The starting design is a 121-residue nanobody set against a Streptococcus cytoplasmic protein, possibly a single domain of it.

Target: MELKDFELNPEFVGKAVYQGVERAPRQVNGKPGTYTRHVLVNEKHGIFHVITPTLNKAFEFGQEVEIDGDCSFYEDYFYGRDVSPSMNVFAVGLKLVGGK

Starting nanobody: EVQLVESGGGLVQAGGSLRLSCAASGRTDGILYMGWFRQAPGKERTFVARIIWLIGSTYYADSVKGRFTISRDNAKNTVYLQMNSLKPEDTAIYYCAAYALGPDGYFDYYWGQGTQVTVSS

This is the structural model for those sequences.
């Protein structure tokens, strides 16, 4: 079962406040690449992660962001999934609320 | 970098109680949450409880819900795990963990050295 088979509505994720980055996997769903694991927080989900391909834009602590493009739930059995019930999302992109 | 020191482990009879403490020191300003994990002999380390620093929310593993309570003292940068109604299957090394910003600018997990809890029947 491929990760893309579990398409998620970006509105379920919602707007969130950027906290920083954590180490990202070297591959997502078997596909090697350069990824960034973004650490986000909002009232609905608490602290959660969005993994994207590494973007040509950077975010800073305190900026409000939202999913940009397609996303799905992501299972990370090796990297902290069982630590807590925090949400893990893979997304094509991430953008500032109200901007690019 | 944040440093964690656990205390309060020991030997207790089934049905008894223990209170674990974990004091955070060093760089504590980047902590997002703290929590407890445990590792039984021959098993992998598993989640027990966490408390989110920003909003105070708690979460527990199903196996400890209703018996264990995590709490914090923000002034002391300390978290506690009150363990009641202890069972032999709670026997493990208990590790304090912090999810915090590291010196390299990345969030990561930081661990204490662990404290042994042994529950006898």

Numbering runs sequentially along each chain, with no antibody scheme. The structures are models, and every binding outcome comes from a computed assessment of the interface rather than a measurement.

The nanobody lies across a patch of strands and adjoining loops. In CDR3, F107 covers target Q19 through E22 and V39 and pairs its backbone with target V21, Y99 hydrogen-bonds to target E22 and H49, and D108 forms a salt bridge with target R23. L32 and Y33 of CDR1 and I52 of CDR2 gather around target I47, while L54 rests on target V41. Each step is compared with the baseline, the best design up to that point.

## Step 1: L32S

L32S is likely beneficial for binding, relative to the starting design. The leucine leans on target Q19 and I47, whereas serine hydrogen-bonds to Q19. In CDR2, L54 now reaches target V17, and I55 meets target V41 and E43. A small hydroxyl probably suits the glutamine and lets the neighbouring loop settle. This becomes the baseline.

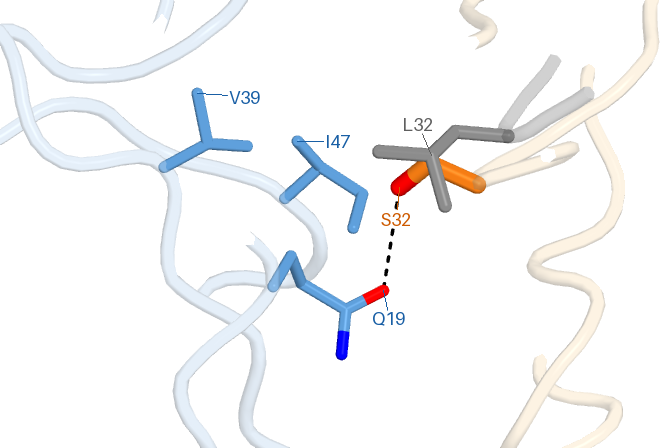
L32S beside target Q19, V39 and I47, with the old side chain gray, the new one orange and target residues blue. Only one of the repeated predictions is pictured each time, with dashes for its possible hydrogen bonds; the description keeps to bonds found in a majority of the models.

## Step 2: S57E

The S57E variant is thought to be far less able to bind. The CDR2 serine hydrogen-bonds to target E43, and with glutamate there the model finds no reliable pose. Repulsion between neighbouring carboxylates is the natural suspect.

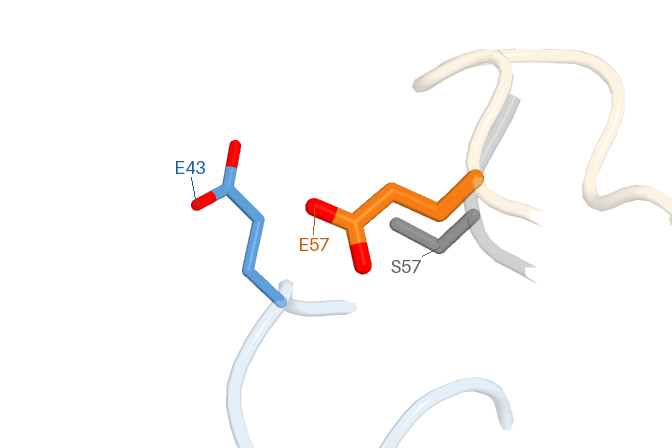
S57E with target E43.

## Step 3: S32I+R50L+Y106F

When S32I+R50L+Y106F is introduced, predicted binding is greatly weakened, and the docking becomes uncertain. The mutations remove the hydroxyl that bonds to target Q19, a CDR2 charge grazing target P85, and the hydroxyl of a CDR3 ring lying along target V21, E22 and R23. This step alone cannot apportion the loss.

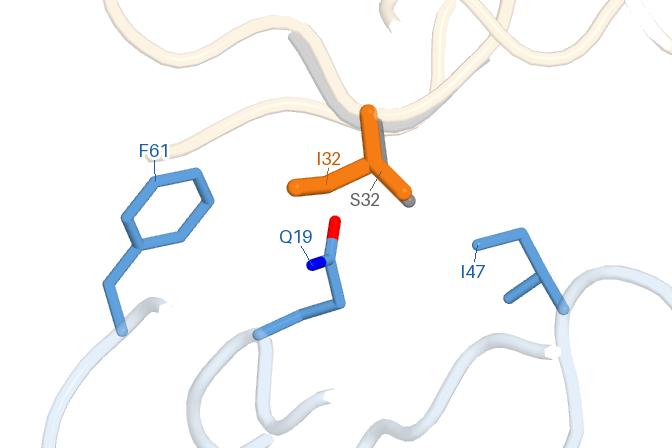
S32I laid onto the earlier design's pose, near target Q19, I47 and F61.

## Step 4: Y33R

Y33R is expected to lower affinity sharply. The tyrosine sits against target I47, and the arginine variant has no convincing placement. A flexible, charged side chain is presumably a poor substitute for a ring on this hydrophobic spot.

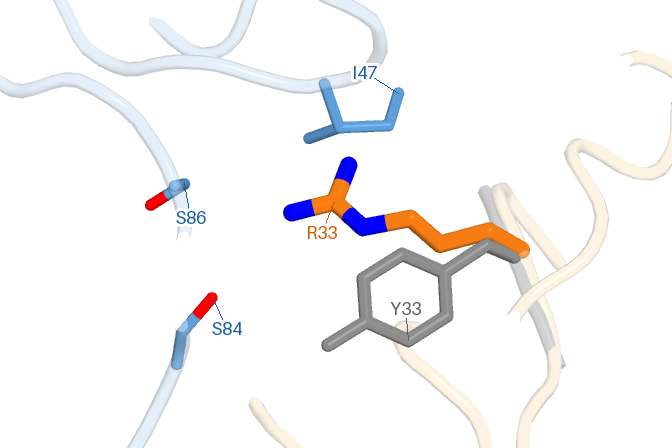
Y33R overlaid on the earlier pose, with target I47, S84 and S86.

## Step 5: G105S

G105S is likely neutral for binding. Glycine and serine both merely brush target V21, so this CDR3 position seems to have room for a side chain without gaining from the hydroxyl. The baseline keeps its glycine.

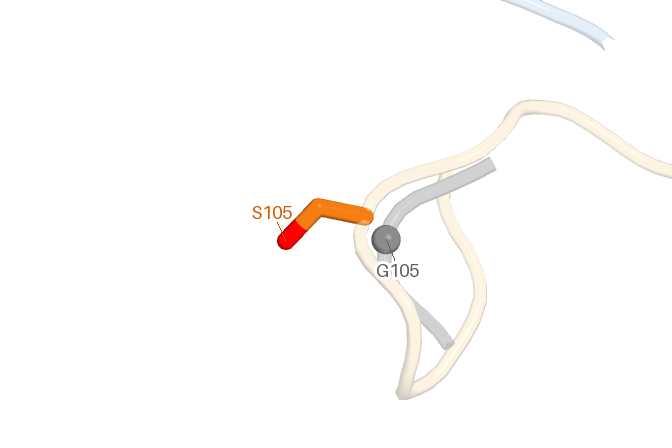
G105S, with no target residue close enough to be drawn.

## Step 6: S32L+F107W+Y109M

S32L+F107W+Y109M is thought to leave the nanobody much less able to bind, and no dependable complex emerges. It undoes the serine that bonds to target Q19, enlarges the ring over the target V21 strand, and replaces a CDR3 tyrosine resting on target V83. Tryptophan may crowd the strand, but none of the mutations is tested alone here.

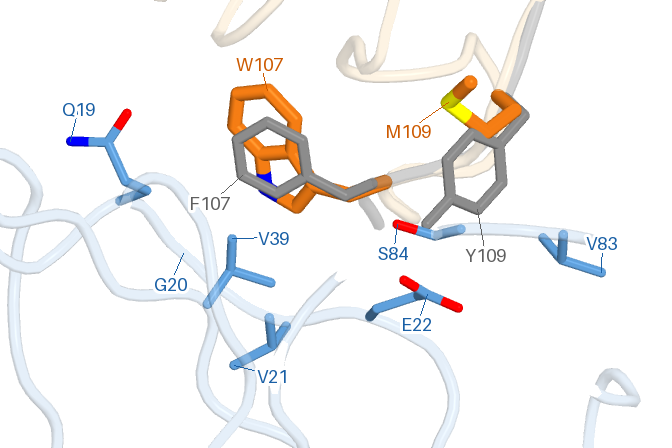
F107W+Y109M placed on the earlier pose, with target Q19 through E22, V39, V83 and S84.

## Step 7: Y109D

With Y109D, modelled binding is essentially unchanged. Aspartate keeps the contact with target V83 and adds a salt bridge to target R81. Binder W111 picks up target D82, while binder Y59 loses its hydrogen bond to the target E43 backbone. These changes may simply cancel, and the mutation is not carried forward.

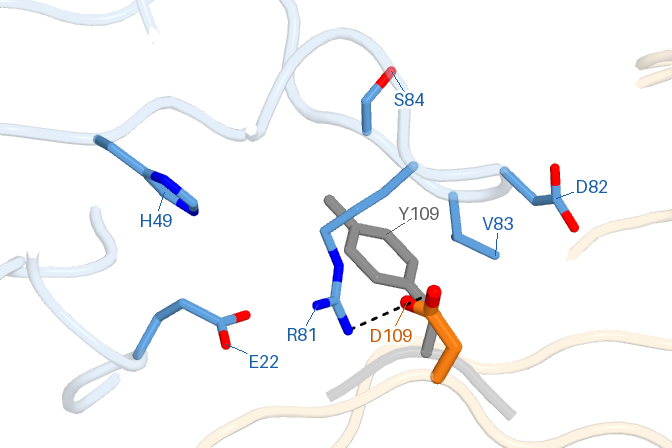
Y109D among target residues including R81, D82 and V83.

## Step 8: R50L

R50L is expected to reduce affinity severely, leaving the pose unresolved. It is therefore enough by itself to produce a loss like that of step 3. In the baseline the arginine only skims target P85, so its contacts do not explain the result. It might support the binder's own loops or complement nearby acidic target residues.

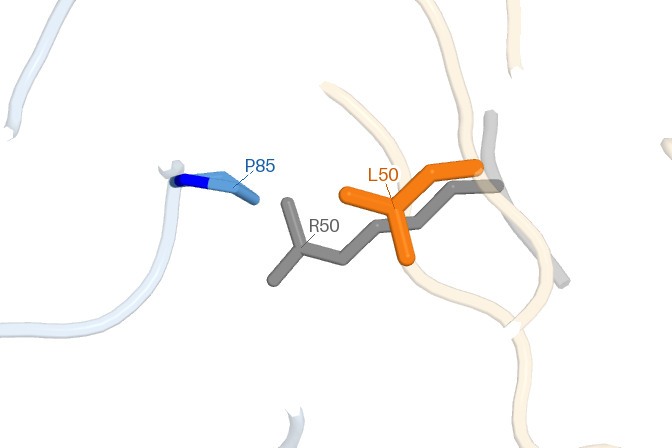
R50L with target P85.

## Step 9: Y99R

Y99R is likely detrimental to binding. The tyrosine hydrogen-bonds to target E22 and H49 while lying against target V39 and I47, and the arginine variant cannot be placed with confidence. Arginine could in principle pair with the glutamate, but probably matches this mixed polar and hydrophobic surface less well.

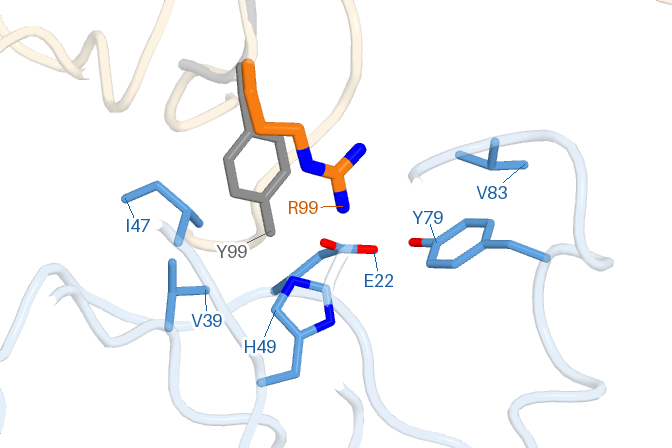
Y99R superposed on the earlier pose, with target residues including E22, V39, I47 and H49.

## Step 10: I52S

The I52S variant is thought to bind far less well, and it settles into no clear pose. Isoleucine nestles against target V41, G46 and I47. Serine is too short and polar to do the same, and probably leaves a gap in that hydrophobic cluster.

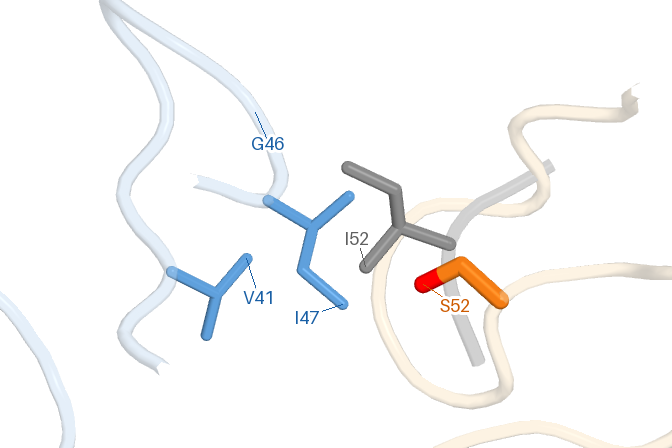
I52S against target V41, G46 and I47.

## Step 11: Y109F

Introducing Y109F leaves predicted binding about where it was. Phenylalanine stays on target V83 and also touches target Y79. Elsewhere, binder Y33 slips off target I47, and binder S57 and Y59 lose their hydrogen bonds to target E43. Together with step 7, this suggests a tolerant position. The baseline retains tyrosine.

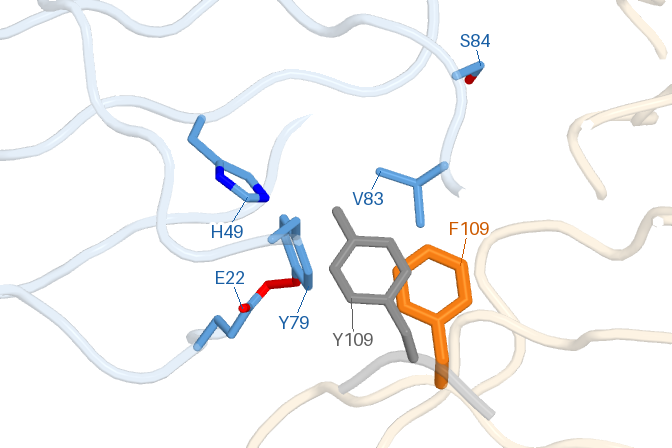
Y109F with nearby target residues including Y79 and V83.

## Step 12: Y99K

Y99K is expected to lower affinity. Lysine forms salt bridges with target E22 and D82 and still hydrogen-bonds to target H49, while binder Y109 gains a bond to D82. However, the packing against target V39 and I47 disappears, as do the bonds from binder S57 and Y59 to target E43. With both lysine and arginine faring worse, I infer that charge does not make up for the ring here.

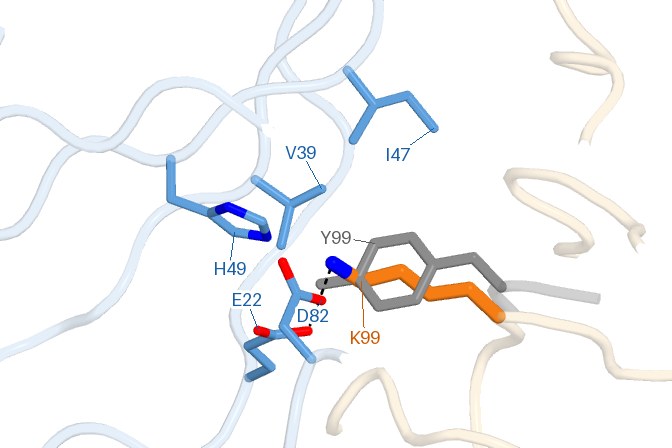
Y99K with target E22, V39, I47, H49 and D82.

## Step 13: F107L

F107L is likely to be strongly beneficial for binding. Leucine keeps the backbone hydrogen bond with target V21 and the packing against target Q19, G20 and V39, though it no longer packs against V21 itself. The pose shifts: binder S32 closes onto target Q19 and framework F47 onto target V83, while binder S57 and Y59 give up their bonds to target E43, and Y59 leaves target G46.

The smaller hydrophobe probably lets the whole nanobody seat better. Since the S57 bond proves dispensable here, step 2 looks more like a charge problem than a lost hydrogen bond. F107L joins L32S in the baseline.

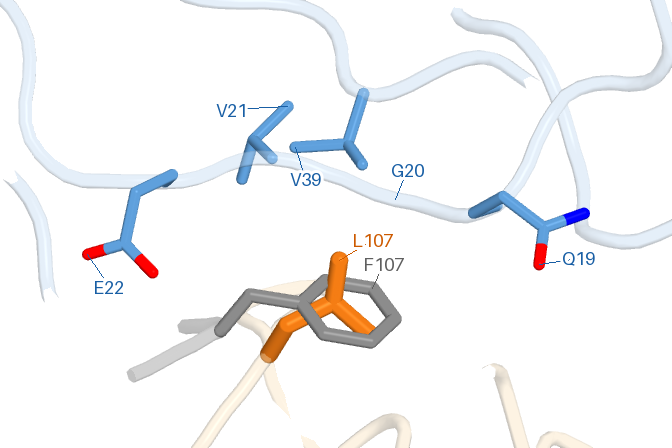
F107L over target Q19, G20, V21, E22 and V39.

## Step 14: Y33H

Y33H is thought to leave the nanobody less able to bind. Both rings touch target I47, so the contacts offer no clear explanation. Histidine is smaller and more polar and may cover the isoleucine less well, which would agree with the arginine result.

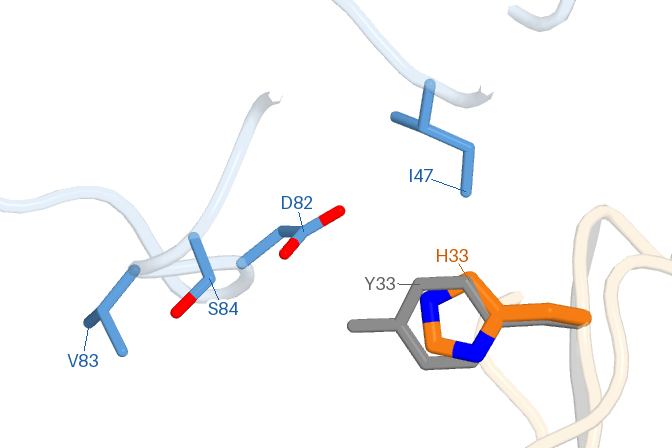
Y33H near target I47, D82, V83 and S84.

## Step 15: L101Q+G105R+D108Q

When L101Q+G105R+D108Q is introduced into CDR3, predicted binding improves. L101 only grazes target Q19, G20 and F61, whereas glutamine fits against them and hydrogen-bonds to the Q19 backbone. R105 keeps the main-chain bond to target V21 that glycine makes in the shifted pose. Q108 gives up the aspartate's salt bridge, by now with target R81, and finds no lasting partner. Q101 is the most plausible contributor, but nothing isolates it. All three enter the baseline.

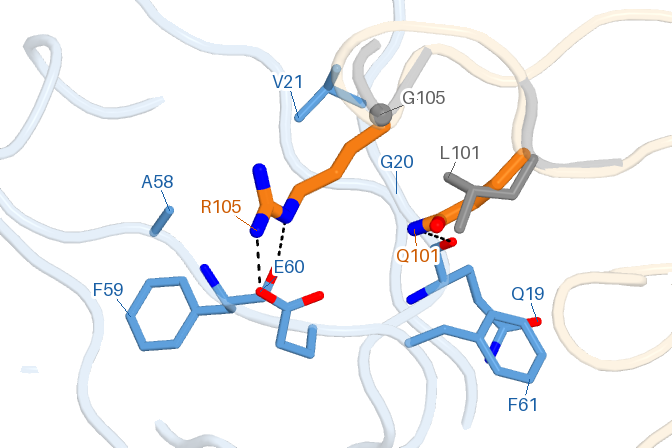
L101Q+G105R with target residues including Q19, G20, V21 and F61.

## Step 16: L107R

L107R is expected to cut affinity substantially. Arginine preserves the backbone pairing with target V21, bonds to the target Q19 backbone and stretches to target E22 and F61. Meanwhile binder Q101 loses its own bond to Q19, S32 no longer packs against that residue, and framework F37 leaves target D82. The arginine seems to displace useful contacts while putting a charge beside hydrophobic target V39.

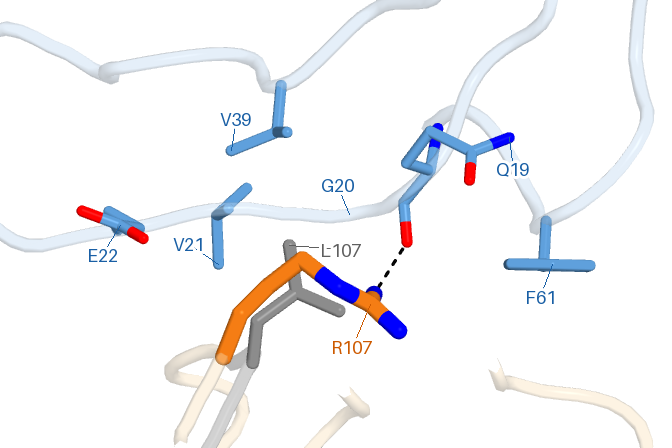
L107R with target Q19 through E22, V39 and F61.

## Step 17: L107G

L107G is likely to be highly detrimental to binding, and the model yields no trustworthy pose. Glycine could still pair with the target V21 backbone, but it has no side chain to cover target Q19, G20 and V39. The added flexibility may also loosen CDR3.

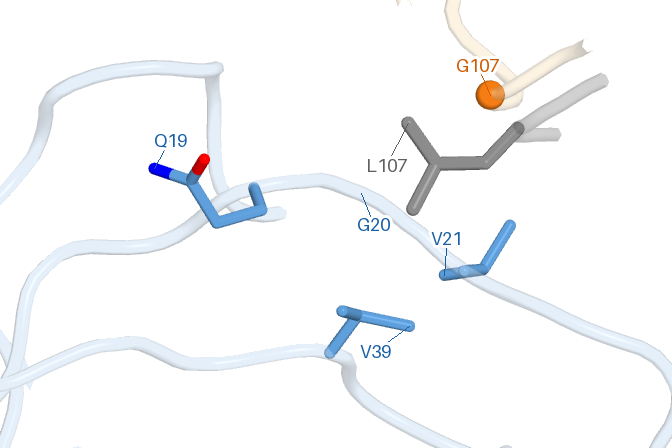
L107G with target Q19, G20, V21 and V39.

## What the target wants

The best design is that of step 15, carrying L32S+L101Q+G105R+F107L+D108Q. It has a confidently modelled interface and is predicted to bind far better than the start.

Final nanobody: EVQLVESGGGLVQAGGSLRLSCAASGRTDGISYMGWFRQAPGKERTFVARIIWLIGSTYYADSVKGRFTISRDNAKNTVYLQMNSLKPEDTAIYYCAAYAQGPDRYLQYYWGQGTQVTVSS

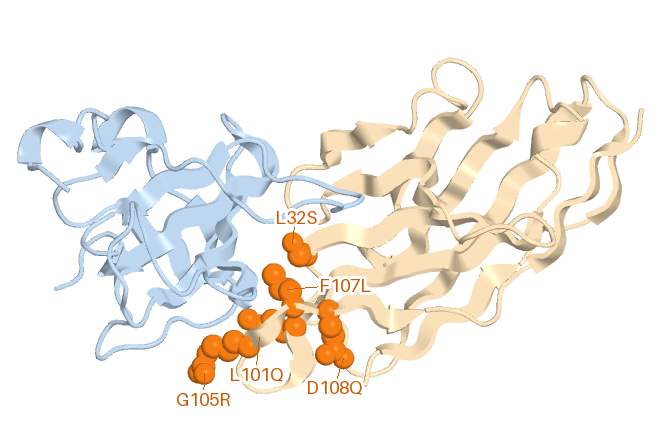
The whole final complex, target pale blue and binder pale orange, with side chains that differ from the start as orange spheres.

The predictions favor a CDR3 that pairs its backbone with target V21 through positions 105 and 107, with a medium-sized hydrophobe at 107 over target G20 and V39. Leucine does best there, ahead of phenylalanine, while arginine and glycine fare badly. Around target Q19 they favor neutral hydrogen-bonding groups: serine at 32 and, with the caveat that it arrives in company, glutamine at 101.

The hydrophobic patch of target V17, V41 and I47 is served by binder Y33, I52, L54 and I55, and making 33 or 52 more polar costs predicted affinity. Tyrosine is preferred at 99, facing target E22, and arginine at 50, for less obvious reasons. Position 109 and the side chain at 105 appear more forgiving.

The models argue against an acid at 57 beside target E43, and against trading packing for charge at 33, 99 or 107. Neither variant that adds salt bridges improves predicted binding, so a close fit along these strands appears to matter more.